Nanobody design against a DUF721 domain-containing protein

The target is a DUF721 domain-containing protein from a Gemmatimonadota bacterium, possibly one domain of the full protein: MEEYGVLERVEQLGVLQEWPDIVGDSLSQVTKVRGIDNKTLLIEVRSSAWMMELNMLKNDVLDRVNERFEDIIFERIVFVLAETT

The starting binder is a nanobody (VHH) of 126 residues: QVQLQESGGGLVQAGGSLTLSCAVSGLTSSTYPGGWFRQAPGKEREFVAAISGSGDGAYYTDSVKGRFTISRDNAKNTVFLQMNSLKPEDTAVYYCAALTGLIALSLFTESVVDYWGQGTQVTVSS

This is the structural model for those sequences.
Amino acid sequence: MEEYGVLERVEQLGVLQEWPDIVGDSLSQVTKVRGIDNKTLLIEVRSSAWMMELNMLKNDVLDRVNERFEDIIFERIVFVLAETT
Amino acid sequence: QVQLQESGGGLVQAGGSLTLSCAVSGLTSSTYPGGWFRQAPGKEREFVAAISGSGDGAYYTDSVKGRFTISRDNAKNTVFLQMNSLKPEDTAVYYCAALTGLIALSLFTESVVDYWGQGTQVTVSS
Repeated sequence: MEEYGVLERVEQLGVLQEWPDIVGDSLSQVTKVRGIDNKTLLIEVRSSAWMMELNMLKNDVLDRVNERFEDIIFERIVFVLAETT
Repeated sequence: QVQLQESGGGLVQAGGSLTLSCAVSGLTSSTYPGGWFRQAPGKEREFVAAISGSGDGAYYTDSVKGRFTISRDNAKNTVFLQMNSLKPEDTAVYYCAALTGLIALSLFTESVVDYWGQGTQVTVSS
């Protein structure tokens, strides 16, 4: 129940809708919010090459997400690879 | 209005060191990616180094790896380039750069830069 409450707070805070504004157009075209689990933000990434680059920026992304909200809502980001075609 | 002001350039002998500073003002948020470019006489401006807004990530062109270090002090909105073991081929005008969006640091190119400084001359004599 507390896990569902955290997910609702994230949705209420608009992370999904604000994602392009938070990370910018370049990164938003290669990522999307997959979900949230236990204060971890799960981000789907289009390719393995982008995963390496995004790990260099994970704290920048966390800072921008948490800057949009007065409370720190995420402690970490996990990048997961989308199914390739 | 956004302003980038470089300082710390000058004349130095080969093997010497310089620290460049770039003070950033006028941005509404404190954590934007920053970087340095340089332009030698008769050459195109080239990428030197980039740093993430948090300062946790850095990326360097191959010719400066191990000799140059980019860093930042976000309390002062200042980005630094520590240049060690300088060579005559490092002679150039060095430009501070910033952008408002996030990008992969390896993609920090002239075309994505939103703000430029006026440049500071670094001259390395043999």

The site is almost entirely helical. One side is formed by target residues V23, D25, S26, L27 and V30, with G24 in a loop. The other runs from W50 to E67 and mixes hydrophobic residues (W50, L54, M56, L57, V61) with polar and charged ones (E53, N59, D60, D63, R64, E67). Numbering is sequential along each chain, with no antibody scheme applied.

All structures and binding outcomes here are computed, and none has been measured. Each variant is built on the best design so far, called the parent, and compared with it. Substitutions are always in the binder. The model cannot place the starting nanobody on the target with confidence.

Variant 1. S52T, in CDR2, gives a predicted gain. The binder now takes up a defined position, with T52 resting against target L57. Threonine keeps the hydroxyl of serine and adds a methyl group, which plausibly suits a leucine neighbor, although the uncertain starting pose prevents a direct comparison of contacts. This variant becomes the parent.

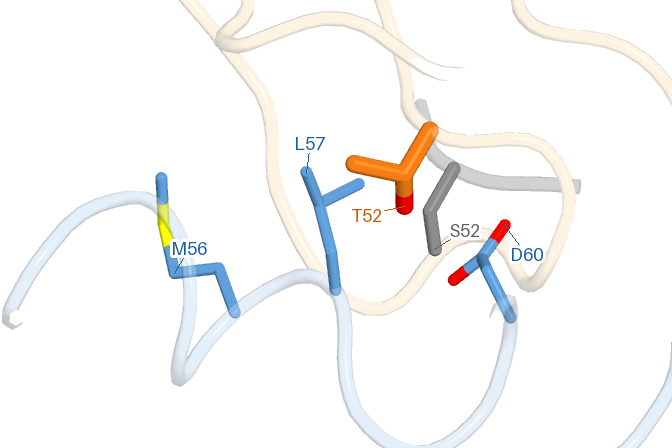
S52T beside target M56, L57 and D60, with the old side chain in gray, the new one in orange and target residues in blue. The close-ups each come from a single predicted structure, whose polar contacts are dashed; the text goes by what most predictions agree on, which may be fewer bonds.

Variant 2. S29K, in CDR1, leaves predicted binding about the same. Binder S29 forms a hydrogen bond to target E67, whereas the lysine only lies against that residue. Opposite charges might seem a natural match, but no salt bridge appears, and the serine's bond seems dispensable. The parent keeps S29.

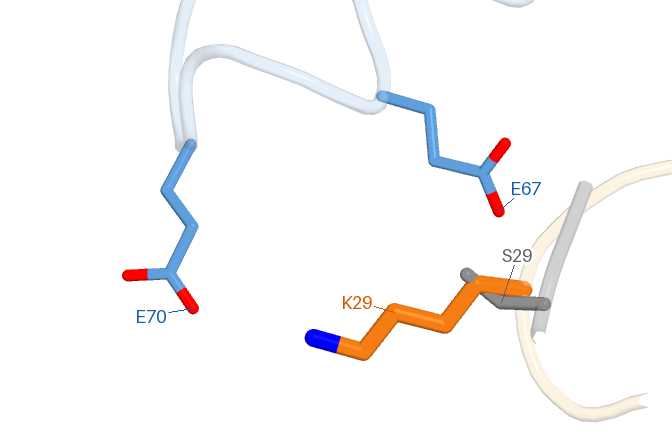
S29K with target E67 and E70.

Variant 3. With I103F, in CDR3, the design is less likely to bind, by the model. Both side chains pack against target S26, a small polar residue that offers little to an aromatic ring. Nearby, binder L105 gains a backbone hydrogen bond to target E53 and a contact with target M56. Since contacts are added, they do not account for the loss. I103 stays.

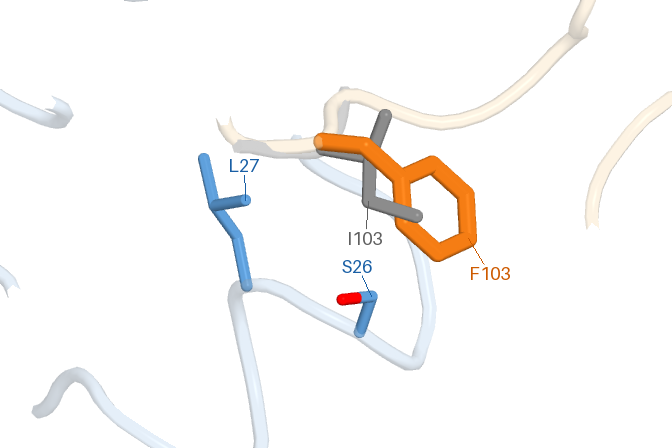
I103F with target S26 and L27.

Variant 4. G101A and L102I are made together in CDR3, and the predicted effect is negative. In the parent, G101 only grazes target V23, G24 and R64. Binder L102 sits among target V23, L27, D60, V61 and R64, and its backbone forms a hydrogen bond with that of V23. The variant has no reliable pose. Isoleucine branches closer to the backbone and may fit this pocket poorly, or alanine may restrict the loop, but the two effects cannot be separated. Neither substitution is kept.

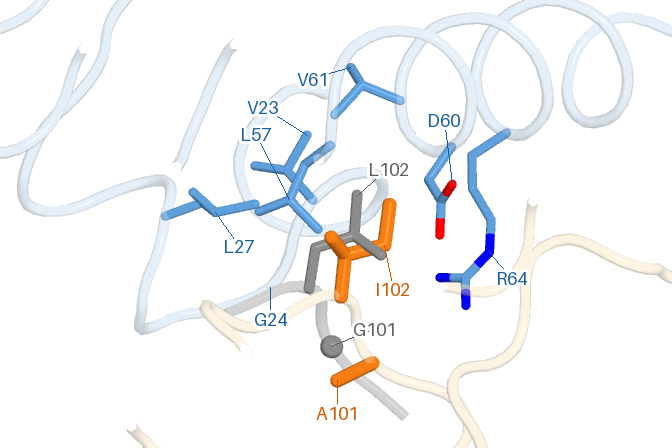
G101A and L102I with target V23, G24, L27, L57, D60, V61 and R64.

Variant 5. L102Q on its own produces a large predicted loss. The model can no longer place the binder confidently. Leucine covers the hydrophobic side chains of target V23, L27 and V61, and a polar amide of similar size would probably be buried there without enough hydrogen-bonding partners. This points to L102 as an anchor, and it is retained.

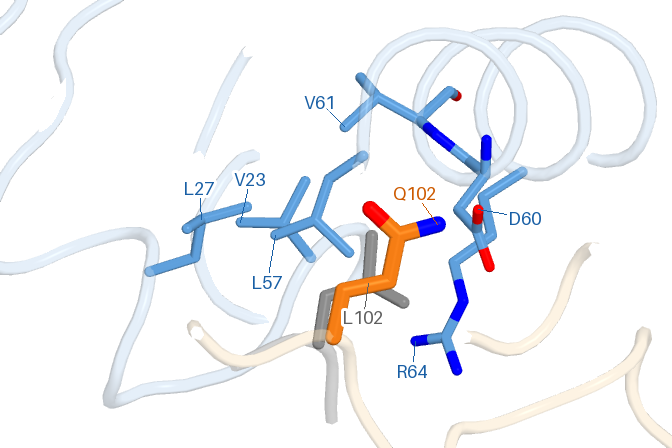
L102Q, with the variant laid onto the earlier design's pose, among target V23, L27, L57, D60, V61 and R64.

Variant 6. L105Q, further along CDR3, is expected to hurt greatly. Binder L105 has only a marginal contact with target E53, yet replacing it leaves the pose undetermined. So light a contact does not explain the result. The leucine may help hold CDR3 in shape, which would make it important even with little direct contact. The parent is unchanged.

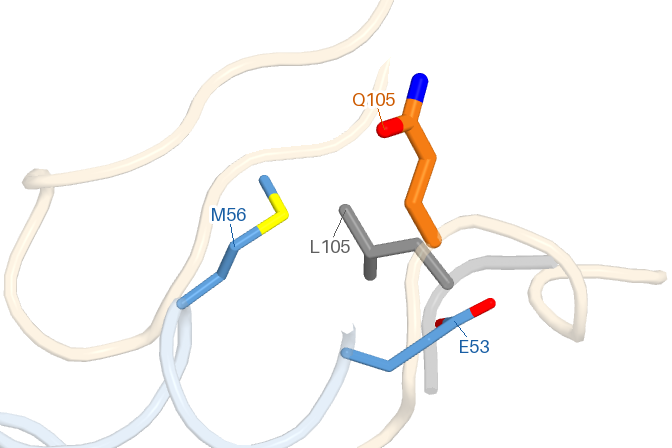
L105Q with target E53 and M56.

Variant 7. S54P in CDR2 and T100V in CDR3 together make the design much less likely to bind, by the model. In the parent, binder S54 bonds to target D60 through both backbone and side chain, and the backbone of T100 bonds to target R64. No dependable pose emerges for the variant. Proline has neither a backbone NH nor a hydroxyl to offer an aspartate, making it a plausible cause. Valine also removes a hydroxyl, however, and neither substitution is tested alone. Both are discarded.

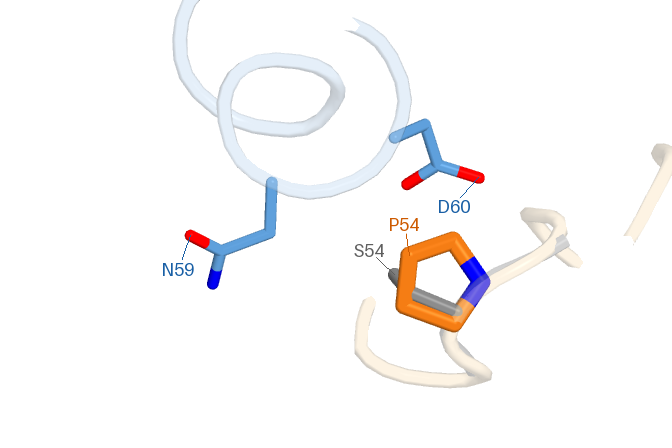
S54P, with the variant laid onto the earlier design's pose, beside target N59 and D60.

Variant 8. For S30L, in CDR1, the predicted effect is negative. Binder S30 makes backbone and side-chain hydrogen bonds to target E67, while the leucine makes no consistent contact with the target. A small hydroxyl-bearing residue appears to suit this acidic end of the site better than a hydrocarbon does. S30 remains.

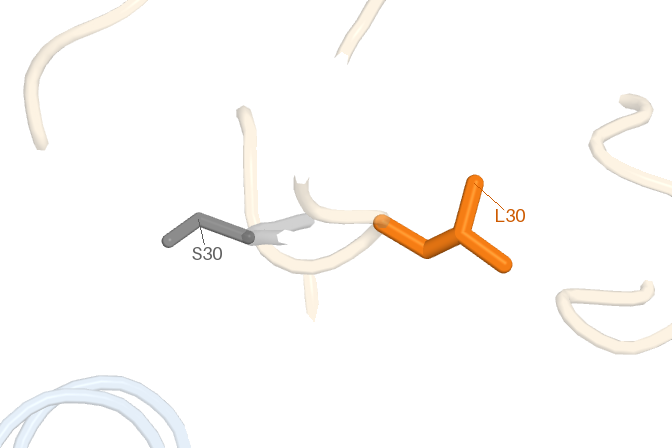
S30L, with the old binder laid onto the new pose and no target residue close enough to be drawn.

Variant 9. A104Q, in CDR3, is predicted to be roughly neutral. Alanine and glutamine both lie against target W50 and E53. The position evidently has room for a longer side chain, but the polar amide picks up no new partners. The parent keeps A104.

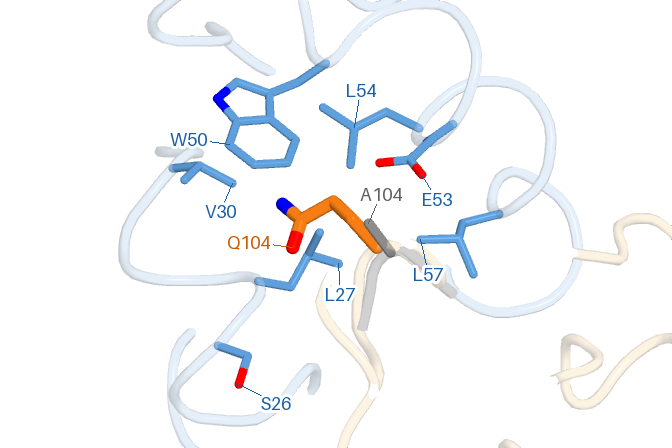
A104Q with target S26, L27, V30, W50, E53, L54 and L57.

Variant 10. G34A in CDR1, combined with G101E in CDR3, is expected to help. Binder position 34 has no persistent target contact before or after, so any effect there is probably internal to the nanobody. Where G101 only brushed the surface, E101 packs against target G24 and forms a hydrogen bond to the backbone of target D25, though it also comes close to the negative charge of D25. Meanwhile binder L102 loses its backbone bond and packing with target V23, and I103 loses its packing with target S26. The contacts are too mixed to explain the gain, and neither substitution can be credited alone. Both are carried into the new parent.

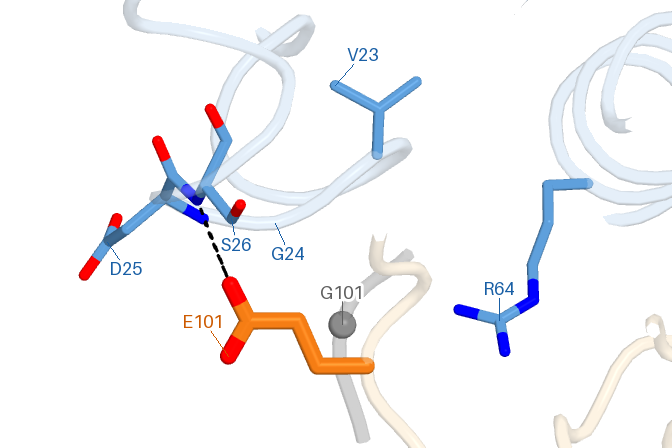
G101E with target V23, G24, D25, S26 and R64.

Variant 11. A104F brings a large predicted gain. Alanine reaches only target W50 and E53, whereas phenylalanine also reaches target L27, V30, L54 and L57. The backbone of binder S106 gains a hydrogen bond to target E53 as well. The ring appears to fill a hydrophobic pocket between the two sides of the site. Glutamine made no predicted difference here on the earlier parent, which suggests that the pocket rewards nonpolar bulk more than length. This variant becomes the parent.

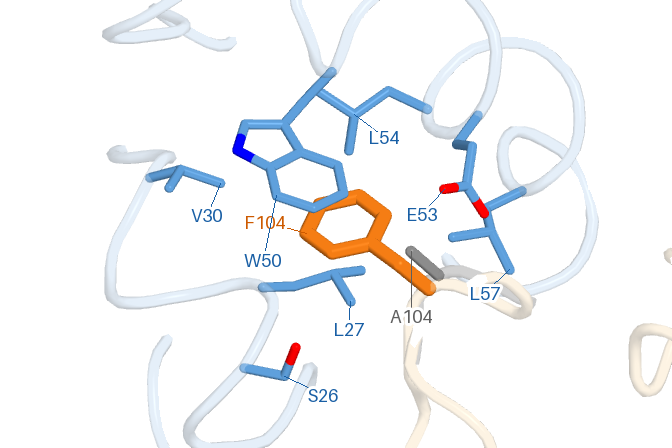
A104F with target S26, L27, V30, W50, E53, L54 and L57.

Variant 12. Pairing I103T with F104L gives a predicted loss. Binder I103 only skims target S26, L27 and L57, and the threonine forms a hydrogen bond to S26. At binder position 104, leucine keeps target L27, W50, E53 and L54 but no longer reaches V30 or L57. A less completely filled pocket is a likely reason, although the threonine may contribute too. Neither substitution is carried forward.

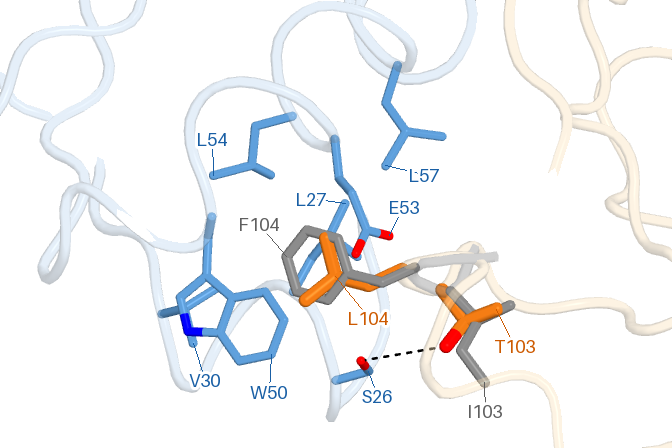
I103T and F104L with target S26, L27, V30, W50, E53, L54 and L57.

Variant 13. G53D, in CDR2, is expected to hurt. The backbone of binder G53 forms a hydrogen bond to target D60. Aspartate gives up that bond and presses its own negative charge close to D60, while making a salt bridge with target R64. The lost bond and the repulsion seem to outweigh the new ion pair. G53 stays.

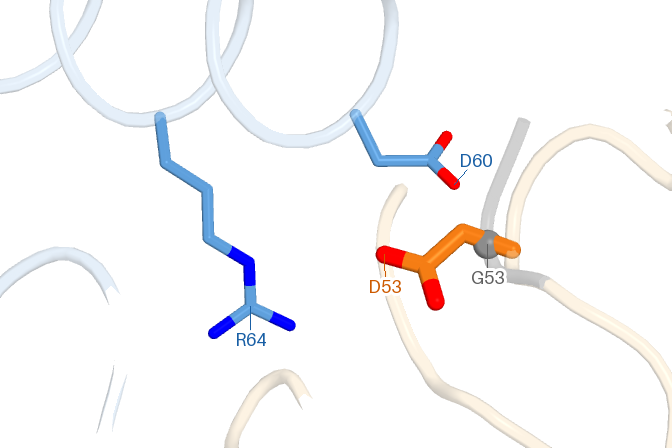
G53D with target D60 and R64.

Variant 14. L102Y and F104N are introduced together, and the predicted effect is strongly negative. In this parent, L102 packs against target V23, L27, D60, V61 and R64, while F104 occupies the pocket beside target W50. With both replaced, the model finds no convincing pose. Tyrosine may be too large for the first pocket and asparagine too small and polar for the second, but their shares of the loss are unknown. The parent keeps both residues.

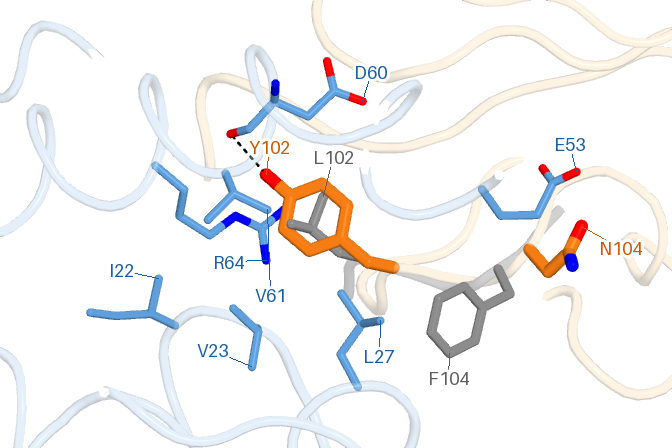
L102Y and F104N with target I22, V23, L27, E53, D60, V61 and R64.

Variant 15. S29D makes little predicted difference. In the present parent, binder S29 forms its hydrogen bond to target R64. Aspartate loses that bond and has only a faint contact with target E67. Serine, lysine and aspartate have now all fared similarly here, suggesting a peripheral position that tolerates either charge. S29 is left in place.

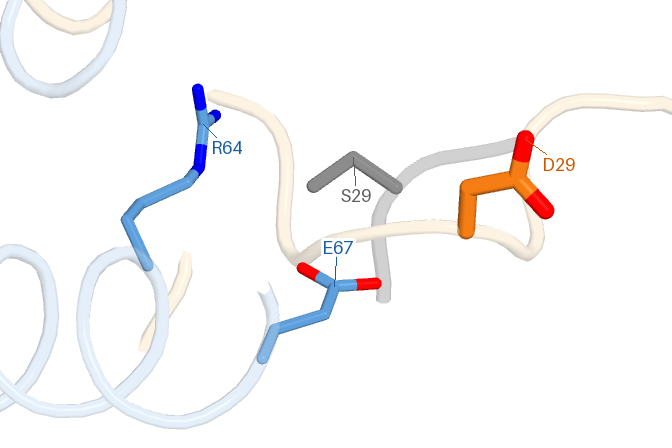
S29D with target R64 and E67.

Variant 16. G57I, in CDR2, leads to a large predicted loss. Binder G57 is just within reach of target M56, and isoleucine packs against it, an apparently suitable hydrophobic pairing. However, binder L105 and S106 lose their backbone hydrogen bonds to target E53, and binder L107 loses its contact with target W50. The added bulk may shift the binder enough to pull this part of CDR3 away. The substitution is dropped.

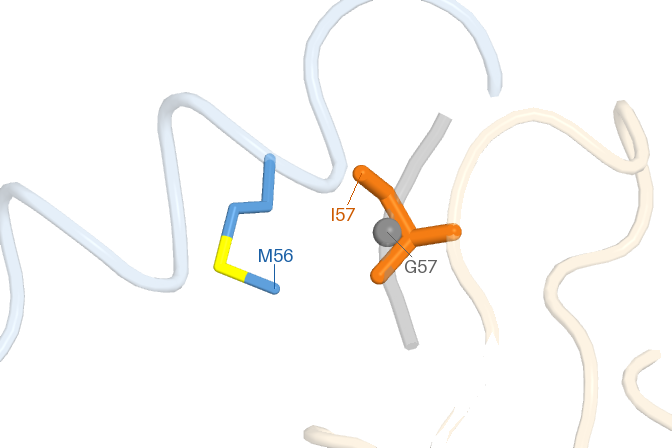
G57I with target M56.

Variant 17. With F104P, the design is far less likely to bind, by the model. Proline still touches target L27, W50 and E53, but gives up V30, L54 and L57. Its small ring probably leaves much of the pocket empty, and its constrained backbone may also distort CDR3. F104 is retained.

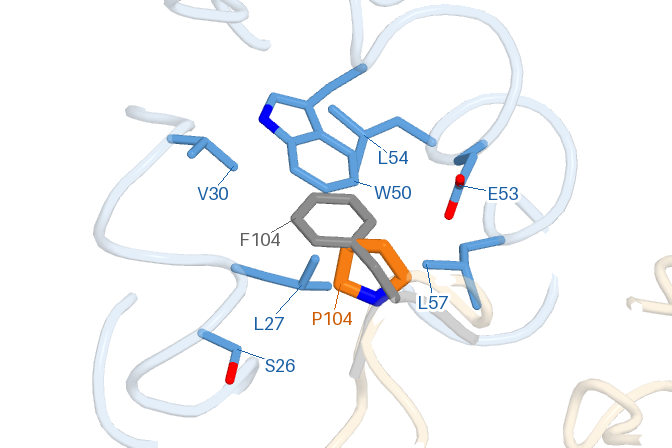
F104P with target S26, L27, V30, W50, E53, L54 and L57.

Variant 18. The predicted effect of G57V is strongly negative. Like isoleucine, valine turns the slight contact with target M56 into packing, and binder L105 and S106 again lose their backbone bonds to target E53. The shared pattern suggests that this position lacks room for a beta-branched side chain, or needs a backbone conformation favored by glycine. G57 stays.

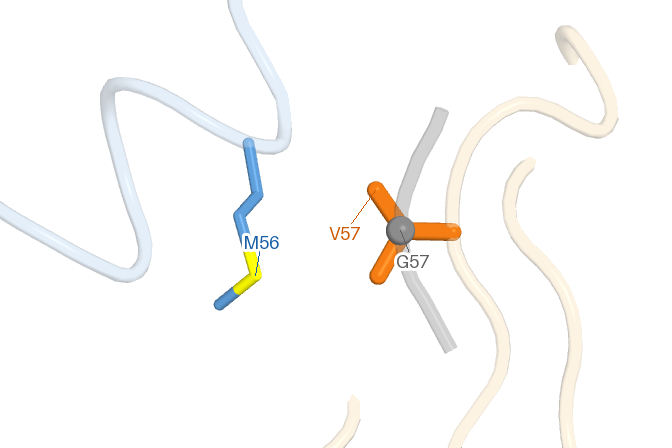
G57V with target M56.

The best design is variant 11, which carries G34A, S52T, G101E and A104F. It has a confidently modelled interface and is predicted to be far more likely to bind than the starting nanobody.

Final sequence: QVQLQESGGGLVQAGGSLTLSCAVSGLTSSTYPAGWFRQAPGKEREFVAAITGSGDGAYYTDSVKGRFTISRDNAKNTVFLQMNSLKPEDTAVYYCAALTELIFLSLFTESVVDYWGQGTQVTVSS

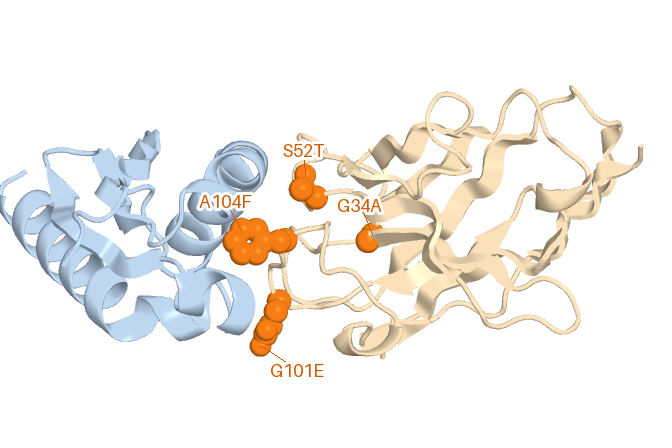
The whole final complex, with the target in pale blue, the binder in pale orange and the side chains that differ from the start as orange spheres.

The predictions favor two hydrophobic anchors in CDR3. Binder position 104 does best with phenylalanine, spanning target L27, V30, W50, E53, L54 and L57, and position 102 with leucine, set against target V23, L27, D60, V61 and R64. Beside them, the backbones of binder L105 and S106 and the hydroxyl of S106 bond to target E53, while binder L107 rests on target W50. Leucine at 105 and isoleucine at 103 are worth keeping despite their modest side-chain contacts. A34 and E101 are supported only as a pair.

Along the charged stretch of the target, the model prefers small residues that form hydrogen bonds. Binder G53 and S54 engage target D60, binder S30 engages target E67, and binder T31 and the backbone of T100 engage target R64. Binder D56 bonds to target N59, although it and T31 are untested. Threonine is preferred to serine at binder position 52, against target L57, and position 29 accepts either charge without predicted benefit.

The predictions argue against glutamine at binder position 102 or 105, proline at 104, phenylalanine at 103, leucine at 30, aspartate at 53 next to target D60, and beta-branched residues at 57. A new contact or salt bridge is not expected to help if it costs the backbone hydrogen bonds to target E53 or D60.